Designing a minibinder against FhuC

The target is the iron(3+)-hydroxamate import ATP-binding protein FhuC.

Target sequence: MYTLTNASFEIDGKKILSPTTLTFEPKKITTLLGHNGCGKSTLIKLLSRQNAPTEGDVFFNEQPLTSYSNLEFAHQVAYLPQNPPITDGVTVRELVCFGRYPWKGAFGRYSKDDYAIVDEAIEKVGLNAFSDRFVATLSGGERQRAWVAMLLAQQSQCILLDEPTSALDVAHQHELLALIRELNQSLGLTVIMVLHDVNMAAKFSDHLIALHSGKVIASGSPKDLMTPETLMQIYGMELALFKHPETGQPISYIP

Starting binder sequence: SEELLEKFKEEKEKAKKMMNEILEKKSIFEKTEEIVLMMEFLYFEKKFLKKIENNDDDDDDDDEDDEDLDKLLDKFMKKYFKKLEKMLEKVK

Modelled complex:
């Protein structure tokens, strides 16, 4: 899975991400936390190979990212950007078919097996009844599920999600993150995502990584990372903690 | 018409070859741009083919309607190839 060794990123001599050493575990959900501009999007763009590190190295499955061809890497990793575009005149099935591009190329002729993969992906995100609906007619939560189905059709071992819940209300955020947890568990899918809500992150992640000012300031399980000190560093406000009565997971609140 | 449909098919094959070259050479993590362009083409294709179908079904259609569709295709493809060329240059 991913390993960073002293990986940094600069623009015009300004460090956006300080030298960072991290290891991501396979088949786990890891969530990046921090204020906007803290380096979360920069870190996920290094993992997705959208940016090369200024210094240091990024490895995937013990090989440098630079050793993969673009198609080889597309077979391994799928990426969903913050606010994926709204598409006019494209159905859910057609959108999800574009996830086959690493196998079939642009505008490829899809086989019976491709359509089976696409239909299964649509089923796994709960959109069977909507397969022939235009994506533009879906709710925000349904559209995000459709984009997740497109990533599943890519059949990668790792998905990278940049703020997948940011445009959703709390109920739809919960539903999407519960779906991502189910996919992680049922498919052995590795997930690396950016979230802002620490309680949602704690509920749906195996590991948390907190960033501030381009540096990793804490990492660990939700239980270990969620402390009043760490939450103050992330959010700049006093937060109290209690344990969920049934799961034991930490929950933060404003006292 | 059949001539217009064949012209569209030829332009589509050109766009397909260029996009596949981009996908092979480009870092895949700009793939949202590529996917948006593929969706844009699919949307145009659906509209264009529907207009050709409706044009063939109307008895009062004339050569003027075919010229309008030809201009529509040329306008779209000119913009679309410009976008593809720009993306292809980024990966060289």
């Amino acid at each position: 899975m991913y390993t960073l060794t002293n990986a940094s990123f600069e623009i015009d001599g300004k460090k956006i991400l300080s030298p960072t050493t991290l290891t991501f575990e396979p088949k786990k959900i890891t969530t990046l936390l921090g204020h906007n501009g803290c380096g979360k999007s920069t870190l996920i763009k290094l993992l997705s190979r959208q940016n090369a590190p200024t210094e240091g190295d990024v490895f995937f499955n013990e090989q440098p990212l630079t050793s993969y061809s673009n198609l080889e890497f597309a077979h391994q990793v799928a990426y969903l950007p913050q606010n994926p575009p709204i598409t006019d005149g494209v159905t859910v099935r057609e959108l999800v078919c574009f996830g086959r591009y690493p196998w079939k190329g642009a505008f490829g002729r899809y086989s019976k097996d491709d359509y089976a993969i696409v239909d299964e992906a649509i089923e796994k995100v709960g959109l069977n009844a909507f397969s022939d609906r235009f994506v533009a007619t879906l709710s925000g939560g349904e559209r995000q599920r459709a984009w997740v189905a497109m990533l599943l059709a890519q059949q990668s071992q790792c998905i990278l999600l940049d703020e997948p819940t940011s445009a959703l209300d709390v109920a739809h955020q919960h539903e999407l993150l519960a779906l991502i947890r189910e996919l992680n568990q049922s498919l052995g899918l590795t997930v690396i995502m950016v979230l802002h809500d620490v309680n949602m992150a704690a509920k749906f992640s195996d590991h948390l990584i907190a960033l501030h000012s381009g540096k990793v300031i804490a990492s660990g399980s939700p239980k270990d990372l969620m402390t009043p000190e760490t939450l103050m560093q992330i959010y700049g406000m006093e937060l109290a903690l209690f344990k969920h009565p049934e799961t034991g997971q930490p929950i933060s609140y404003i006292p | 018409s059949e001539e217009l449909l064949e012209k569209f098919k030829e332009e589509k094959e050109k766009a397909k070859k260029m996009m596949n070259e981009i996908l092979e050479k480009k870092s895949i993590f700009e793939k949202t741009e590529e996917i948006v362009l593929m969706m844009e083409f699919l949307y145009f294709e659906k509209k264009f083919l529907k207009k050709i179908e409706n044009n063939d079904d109307d008895d009062d259609d004339d050569d003027e309607d075919d010229e309008d569709l030809d201009k529509l295709l040329d306008k779209f493809m000119k913009k679309y190839f410009k976008k593809l060329e720009k993306m292809l240059e980024k990966v060289k």

All structures and binding outcomes here are a model's predictions, computed rather than measured.

Step 1. Q: What does K16W+M39Y do to the starting binder?

A: It ranks lower, so the start remains the running best. In the binder's first helix, Trp16 keeps the lysine's contact with target Phe107 and adds Ala106. In its second helix, Tyr39 still meets target Thr87, Val90 and Leu95 but loses the methionine's contacts with Phe98 and Trp147. A rigid ring may fit this largely hydrophobic patch poorly.

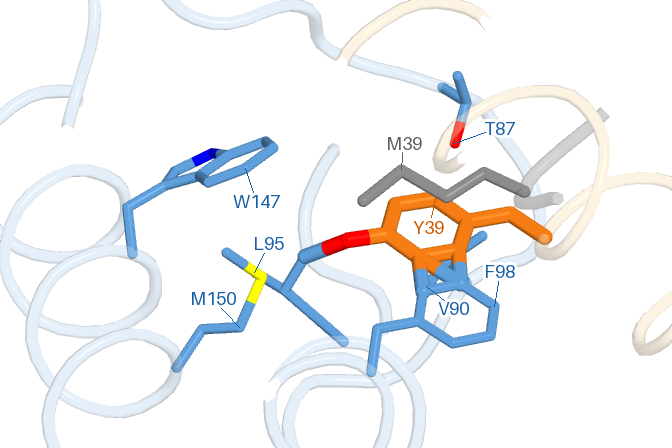
M39Y, with the old side chain gray, the new one orange, and target residues including Leu95, Phe98 and Trp147 blue. The close-ups each come from a single predicted structure, whose polar contacts are dashed; some don't hold up in repeat predictions, and the text doesn't count them.

Step 2. Q: How does K31A+Y43K fare?

A: It ranks about the same and is not kept. Shortening binder loop residue Lys31 removes packing against target Tyr101 and a hydrogen bond to Gln154. In the second helix, Lys43 loses the tyrosine's contact with target Gly89 but forms a salt bridge with Asp88. These effects may cancel, or both may be small.

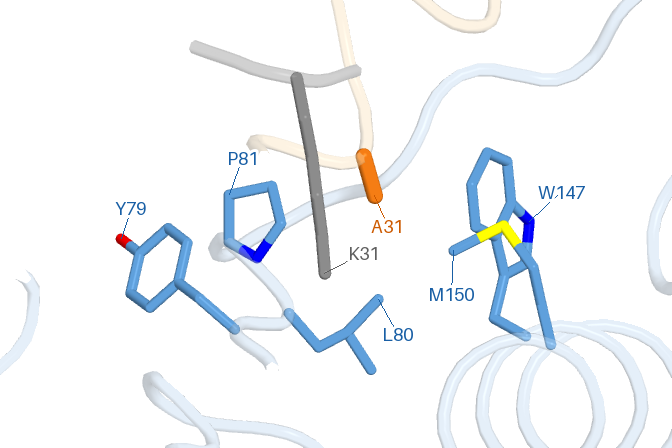
K31A near target Tyr79, Pro81 and Trp147, with the old binder laid onto the new pose.

Step 3. Q: What follows from F41L+K46Y?

A: The pair is predicted to impair binding and is dropped. In the binder's second helix, Phe41 normally rests on target Phe107, while Lys46 bonds to the target's Gly89 backbone and Glu94 carboxylate. The variant cannot be placed reliably, so lost aromatic packing and charge pairing are only plausible causes.

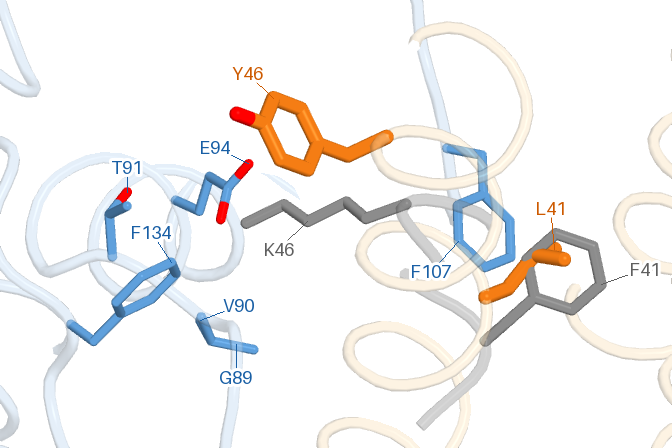
F41L+K46Y with target Gly89, Glu94 and Phe107.

Step 4. Q: What is the effect of L23R+I28Q?

A: The design ranks higher and becomes the running best. Late in the first helix, Leu23 offers only packing, against target Tyr101 and Ala106. Arg23 lies against target Tyr101 and Gly105 and hydrogen-bonds to the Tyr101 and Pro102 backbones. In the binder's loop, Gln28 trades the isoleucine's contact with target Phe73 for a hydrogen bond to the Gln50 backbone. Both replacements may help by satisfying exposed backbone groups in target loops.

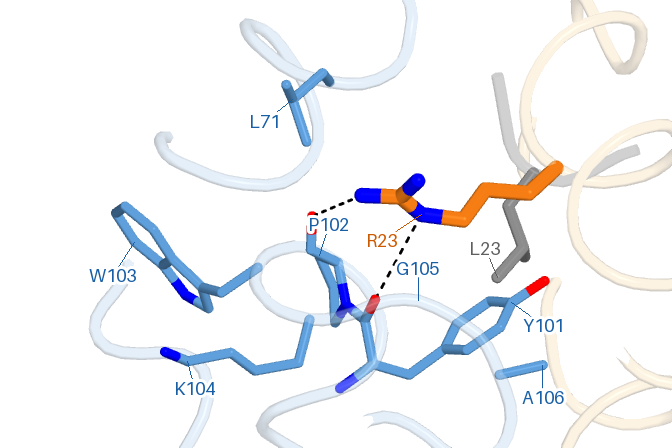
L23R beside target Tyr101, Pro102, Gly105 and Ala106.

Step 5. Q: How does A15R+R23Q compare with the running best?

A: It is far inferior by the score and is discarded. Binder Ala15, in the first helix, only grazes target Phe107, and arginine may crowd that spot. Binder Gln23 may be too short for the arginine's bonds to target Tyr101 and Pro102. No dependable pose emerges to check either idea.

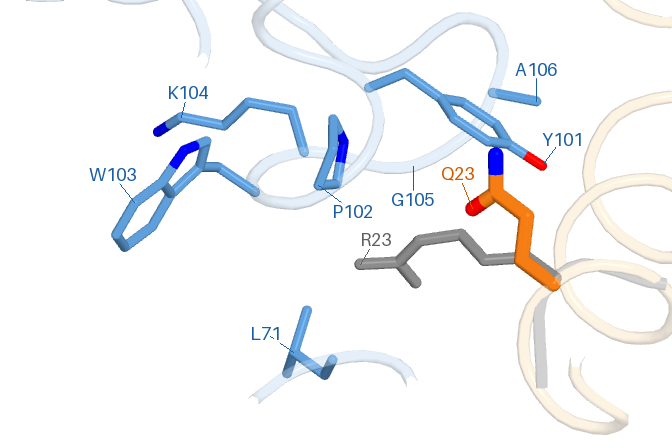
R23Q near target Tyr101 and Pro102, with the variant laid onto the earlier design's pose.

Step 6. Q: What happens with E24D+M39A+D57N?

A: The trio is predicted to boost binding and is carried forward. Binder Asp24 retains the backbone hydrogen bond to target Asn70, and binder position 57 has no lasting contact either way. Binder Ala39 gives up target Trp147 but keeps Thr87, Val90 and Phe98. New backbone hydrogen bonds join binder Met19 to target Tyr101 and binder Phe29 to target Ser48. The smaller alanine may let the binder settle differently, though its effect is not isolated.

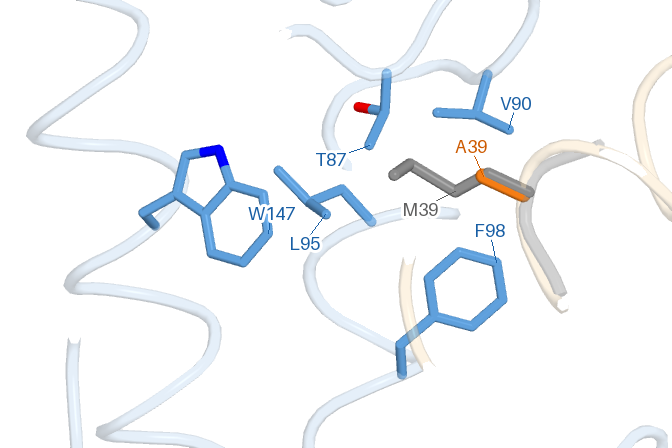
M39A among target Thr87, Val90, Phe98 and Trp147.

Step 7. Q: Where does K12E+Y80I rank?

A: It ranks lower, leaving the running best unchanged. In the first helix, Glu12 keeps little of the lysine's packing against target Phe107, and in the third, Ile80 loses the tyrosine's faint contact with it. The hydrogen bond to target Ser48 also disappears. An aromatic ring probably suits lysine's long, cationic chain better than a carboxylate.

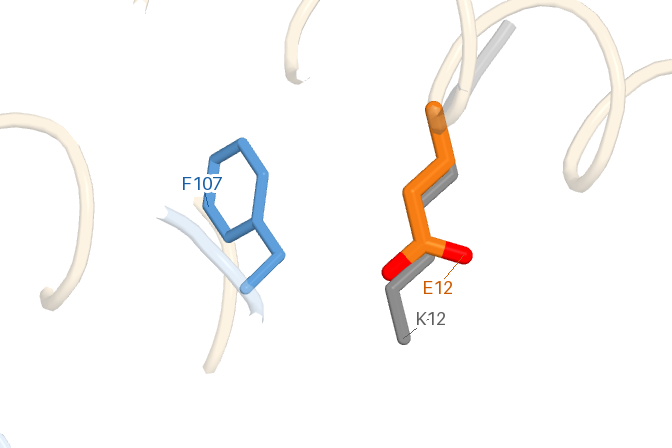
K12E next to target Phe107.

Step 8. Q: What comes of L42M+K46F?

A: The variant is predicted to bind much more weakly and is set aside. Binder Met42 keeps the leucine's contact with target Glu94 and adds Phe98. Binder Phe46, however, makes no stable contact, forfeiting the lysine's bonds to target Gly89 and Glu94. That polar loss is a likely cause, consistent with step 3.

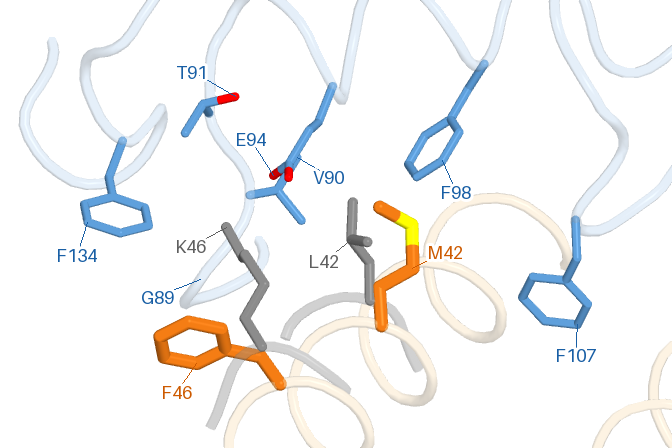
L42M+K46F with target Gly89, Glu94 and Phe98.

Step 9. Q: How does the binder respond to F29D+T32R?

A: These replacements are predicted to diminish binding, and neither stays. In the binder's loop, Asp29 still touches target Phe73 but loses Ala74 and the backbone bond with Ser48. Early in the second helix, Arg32 adds target Pro81 to the threonine's Pro85 contact. Aspartate may bring charge against a nonpolar surface without reaching a partner.

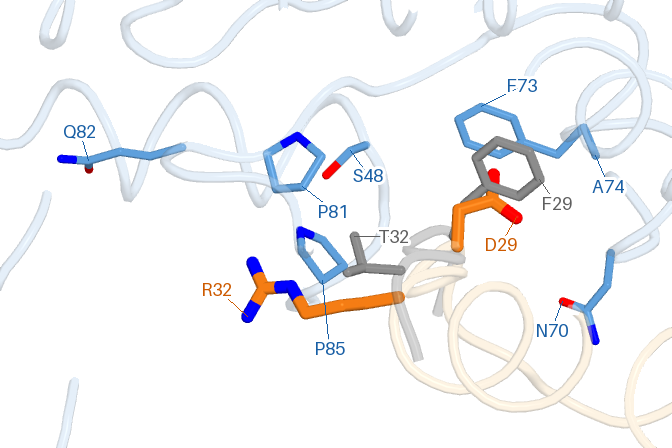
F29D+T32R near target Ser48, Phe73, Pro81 and Pro85.

Step 10. Q: What does K12S+D24T change?

A: The design ranks far lower and is not adopted. Binder Ser12 loses the lysine's contact with target Phe107, and binder Thr24 merely brushes target Asn70, where aspartate makes a backbone bond. Backbone bonds to target Tyr101 and Ser48 vanish too. Serine may be too short, and branched threonine may distort the end of the first helix.

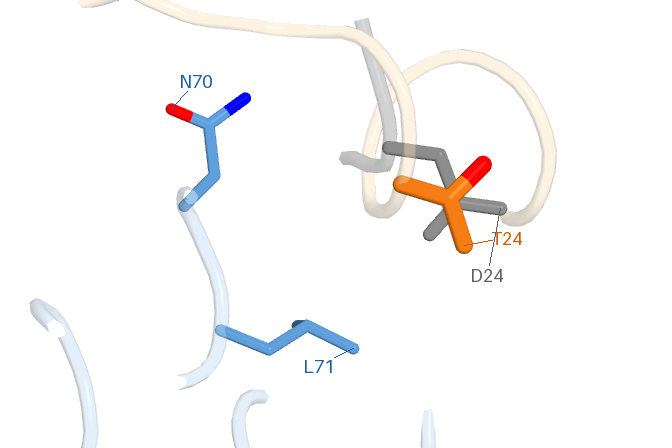
D24T beside target Asn70 and Leu71.

Step 11. Q: How does K26M+L42W turn out?

A: It is predicted to impair binding greatly, so the running best stands. Binder Trp42 adds a hydrogen bond to the leucine's contact with target Glu94, but the binder's loop loses backbone bonds from positions 26, 27 and 29 to target Asn70, Arg49 and Ser48. Either replacement could be displacing that loop.

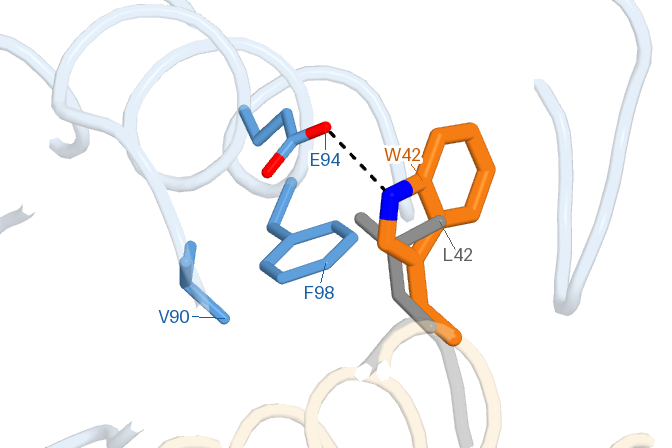
L42W with target Val90, Glu94 and Phe98.

Step 12. Q: What is the result of F29M+I35L?

A: The variant is inferior by the score and is dropped. Binder Met29 touches more of the target than phenylalanine, including Val77 and Tyr79, yet lacks the Ser48 backbone bond. In the second helix, Leu35 exchanges target Met150 for Leu95. Bonds to target Asn70 and Arg49 also go, suggesting that extra packing does not make up for lost backbone pairing.

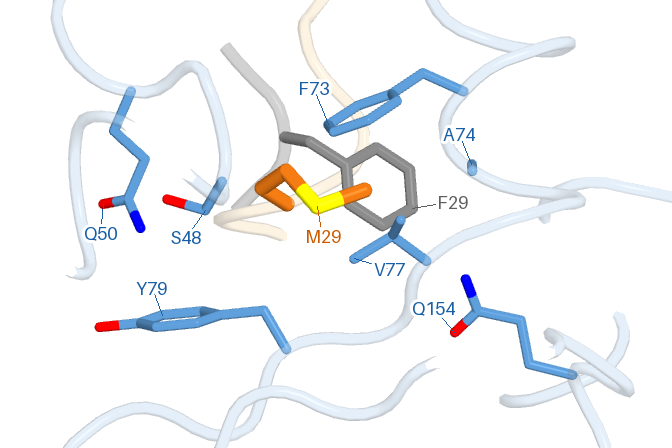
F29M among target Ser48, Phe73, Val77 and Tyr79.

Step 13. Q: How does K16R+F29E fare?

A: It is predicted to bind more tightly and becomes the running best. Binder Glu29 preserves the phenylalanine's contacts, extends to target Val77 and Ala78, and hydrogen-bonds to Gln154. One carbon longer than aspartate, it may reach far enough to satisfy its polar tip. Binder Arg16, like lysine, lies against target Phe107, though near the like charge of Arg109. The contacts point to glutamate, but the replacements are not tested separately.

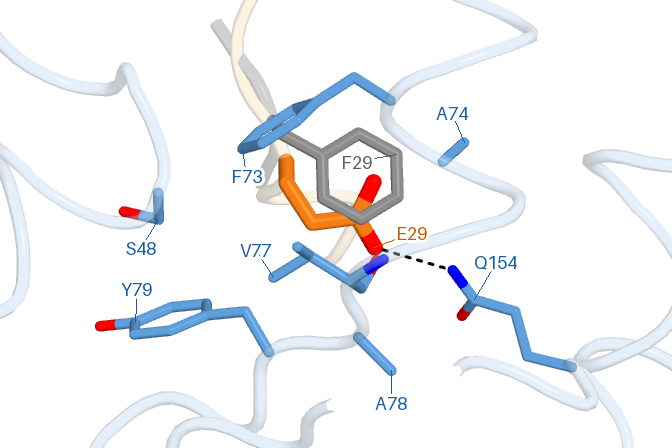
F29E with target Ser48, Val77, Ala78 and Gln154.

Step 14. Q: What happens with R23L+Q28L?

A: The design ranks far lower and is discarded. Binder Leu23 cannot make the arginine's side-chain bonds to target Tyr101 and Pro102, and binder Met19 loses its hold on that tyrosine too. Binder position 28 shifts from target Arg49 and Gln50 to Phe73 and Ala74. This roughly reverses step 4, again suggesting that polar residues suit this pair.

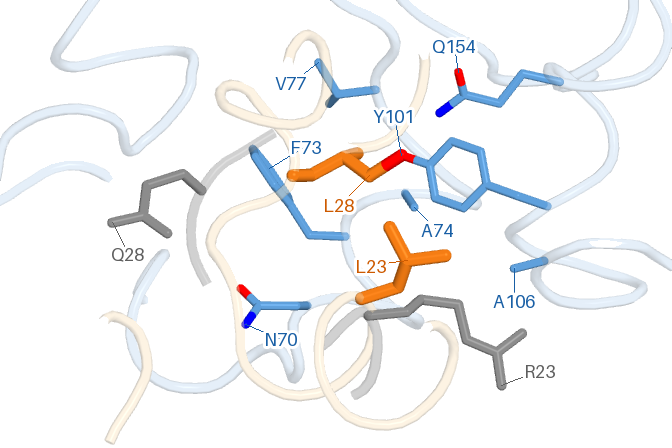
R23L+Q28L near target Phe73, Ala74, Tyr101 and Ala106.

Step 15. Q: What does M19P+Y80S do?

A: It is predicted to diminish binding sharply and is not kept. Binder Met19 normally meets target Tyr101 and Ala106, whereas binder Tyr80 only skims target Phe107. The variant's placement is uncertain. Proline may disrupt the first helix, although losing the tyrosine could also weaken the fold.

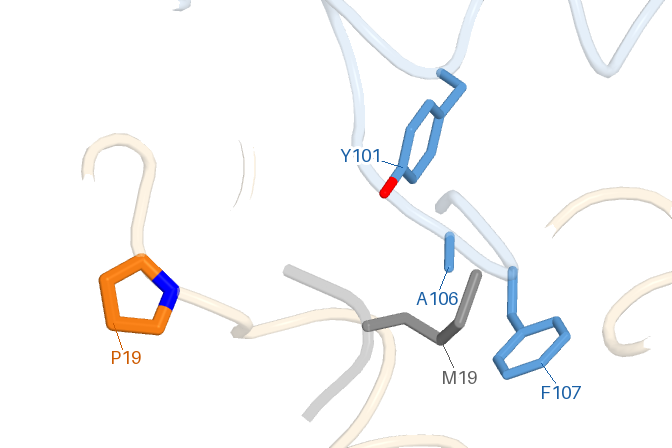
M19P near target Tyr101, Ala106 and Phe107, with the variant laid onto the earlier design's pose.

The overall best design comes from step 13. It carries K16R+L23R+E24D+I28Q+F29E+M39A+D57N, ranks far higher than the start and has a confidently predicted interface.

Final sequence: SEELLEKFKEEKEKARKMMNEIRDKKSQEEKTEEIVLMAEFLYFEKKFLKKIENNDNDDDDDDEDDEDLDKLLDKFMKKYFKKLEKMLEKVK

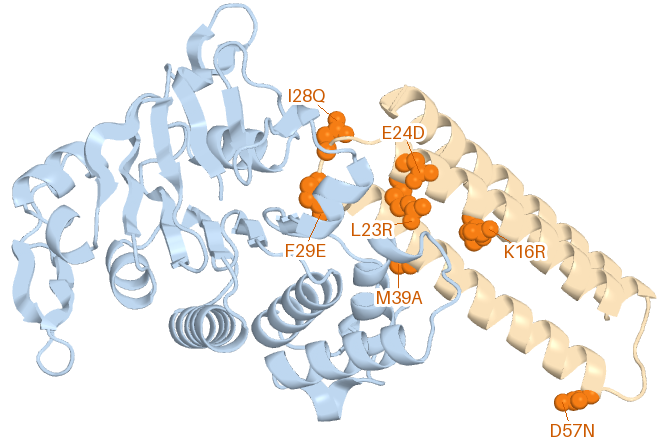
The final complex, with the target pale blue, the binder pale orange and side chains that differ from the start as orange spheres.

The predictions favor a binder that hydrogen-bonds to FhuC's loops while covering its hydrophobic patches. Because replacements come in groups, each positional preference is an inference. The favored polar residues are Arg23 for the target's Tyr101 and Pro102 backbones, Gln28 beside target Gln50, Glu29 reaching target Gln154, and Lys46 pairing with target Glu94. The binder's backbone from positions 24 to 29 should stay bonded to target Asn70, Arg49 and Ser48.

For packing, the predictions favor long or aromatic side chains at binder positions 12, 16, 38 and 41 around target Phe107, and Met19 against target Tyr101. The second helix does best with Ile35 on target Phe98, Trp147 and Met150, a small residue at 39 and leucine at 42. The predictions discourage proline in the first helix, arginine at 15, aromatic rings at 39 or 46, aspartate at 29, and contacts gained at the expense of the loop's backbone hydrogen bonds.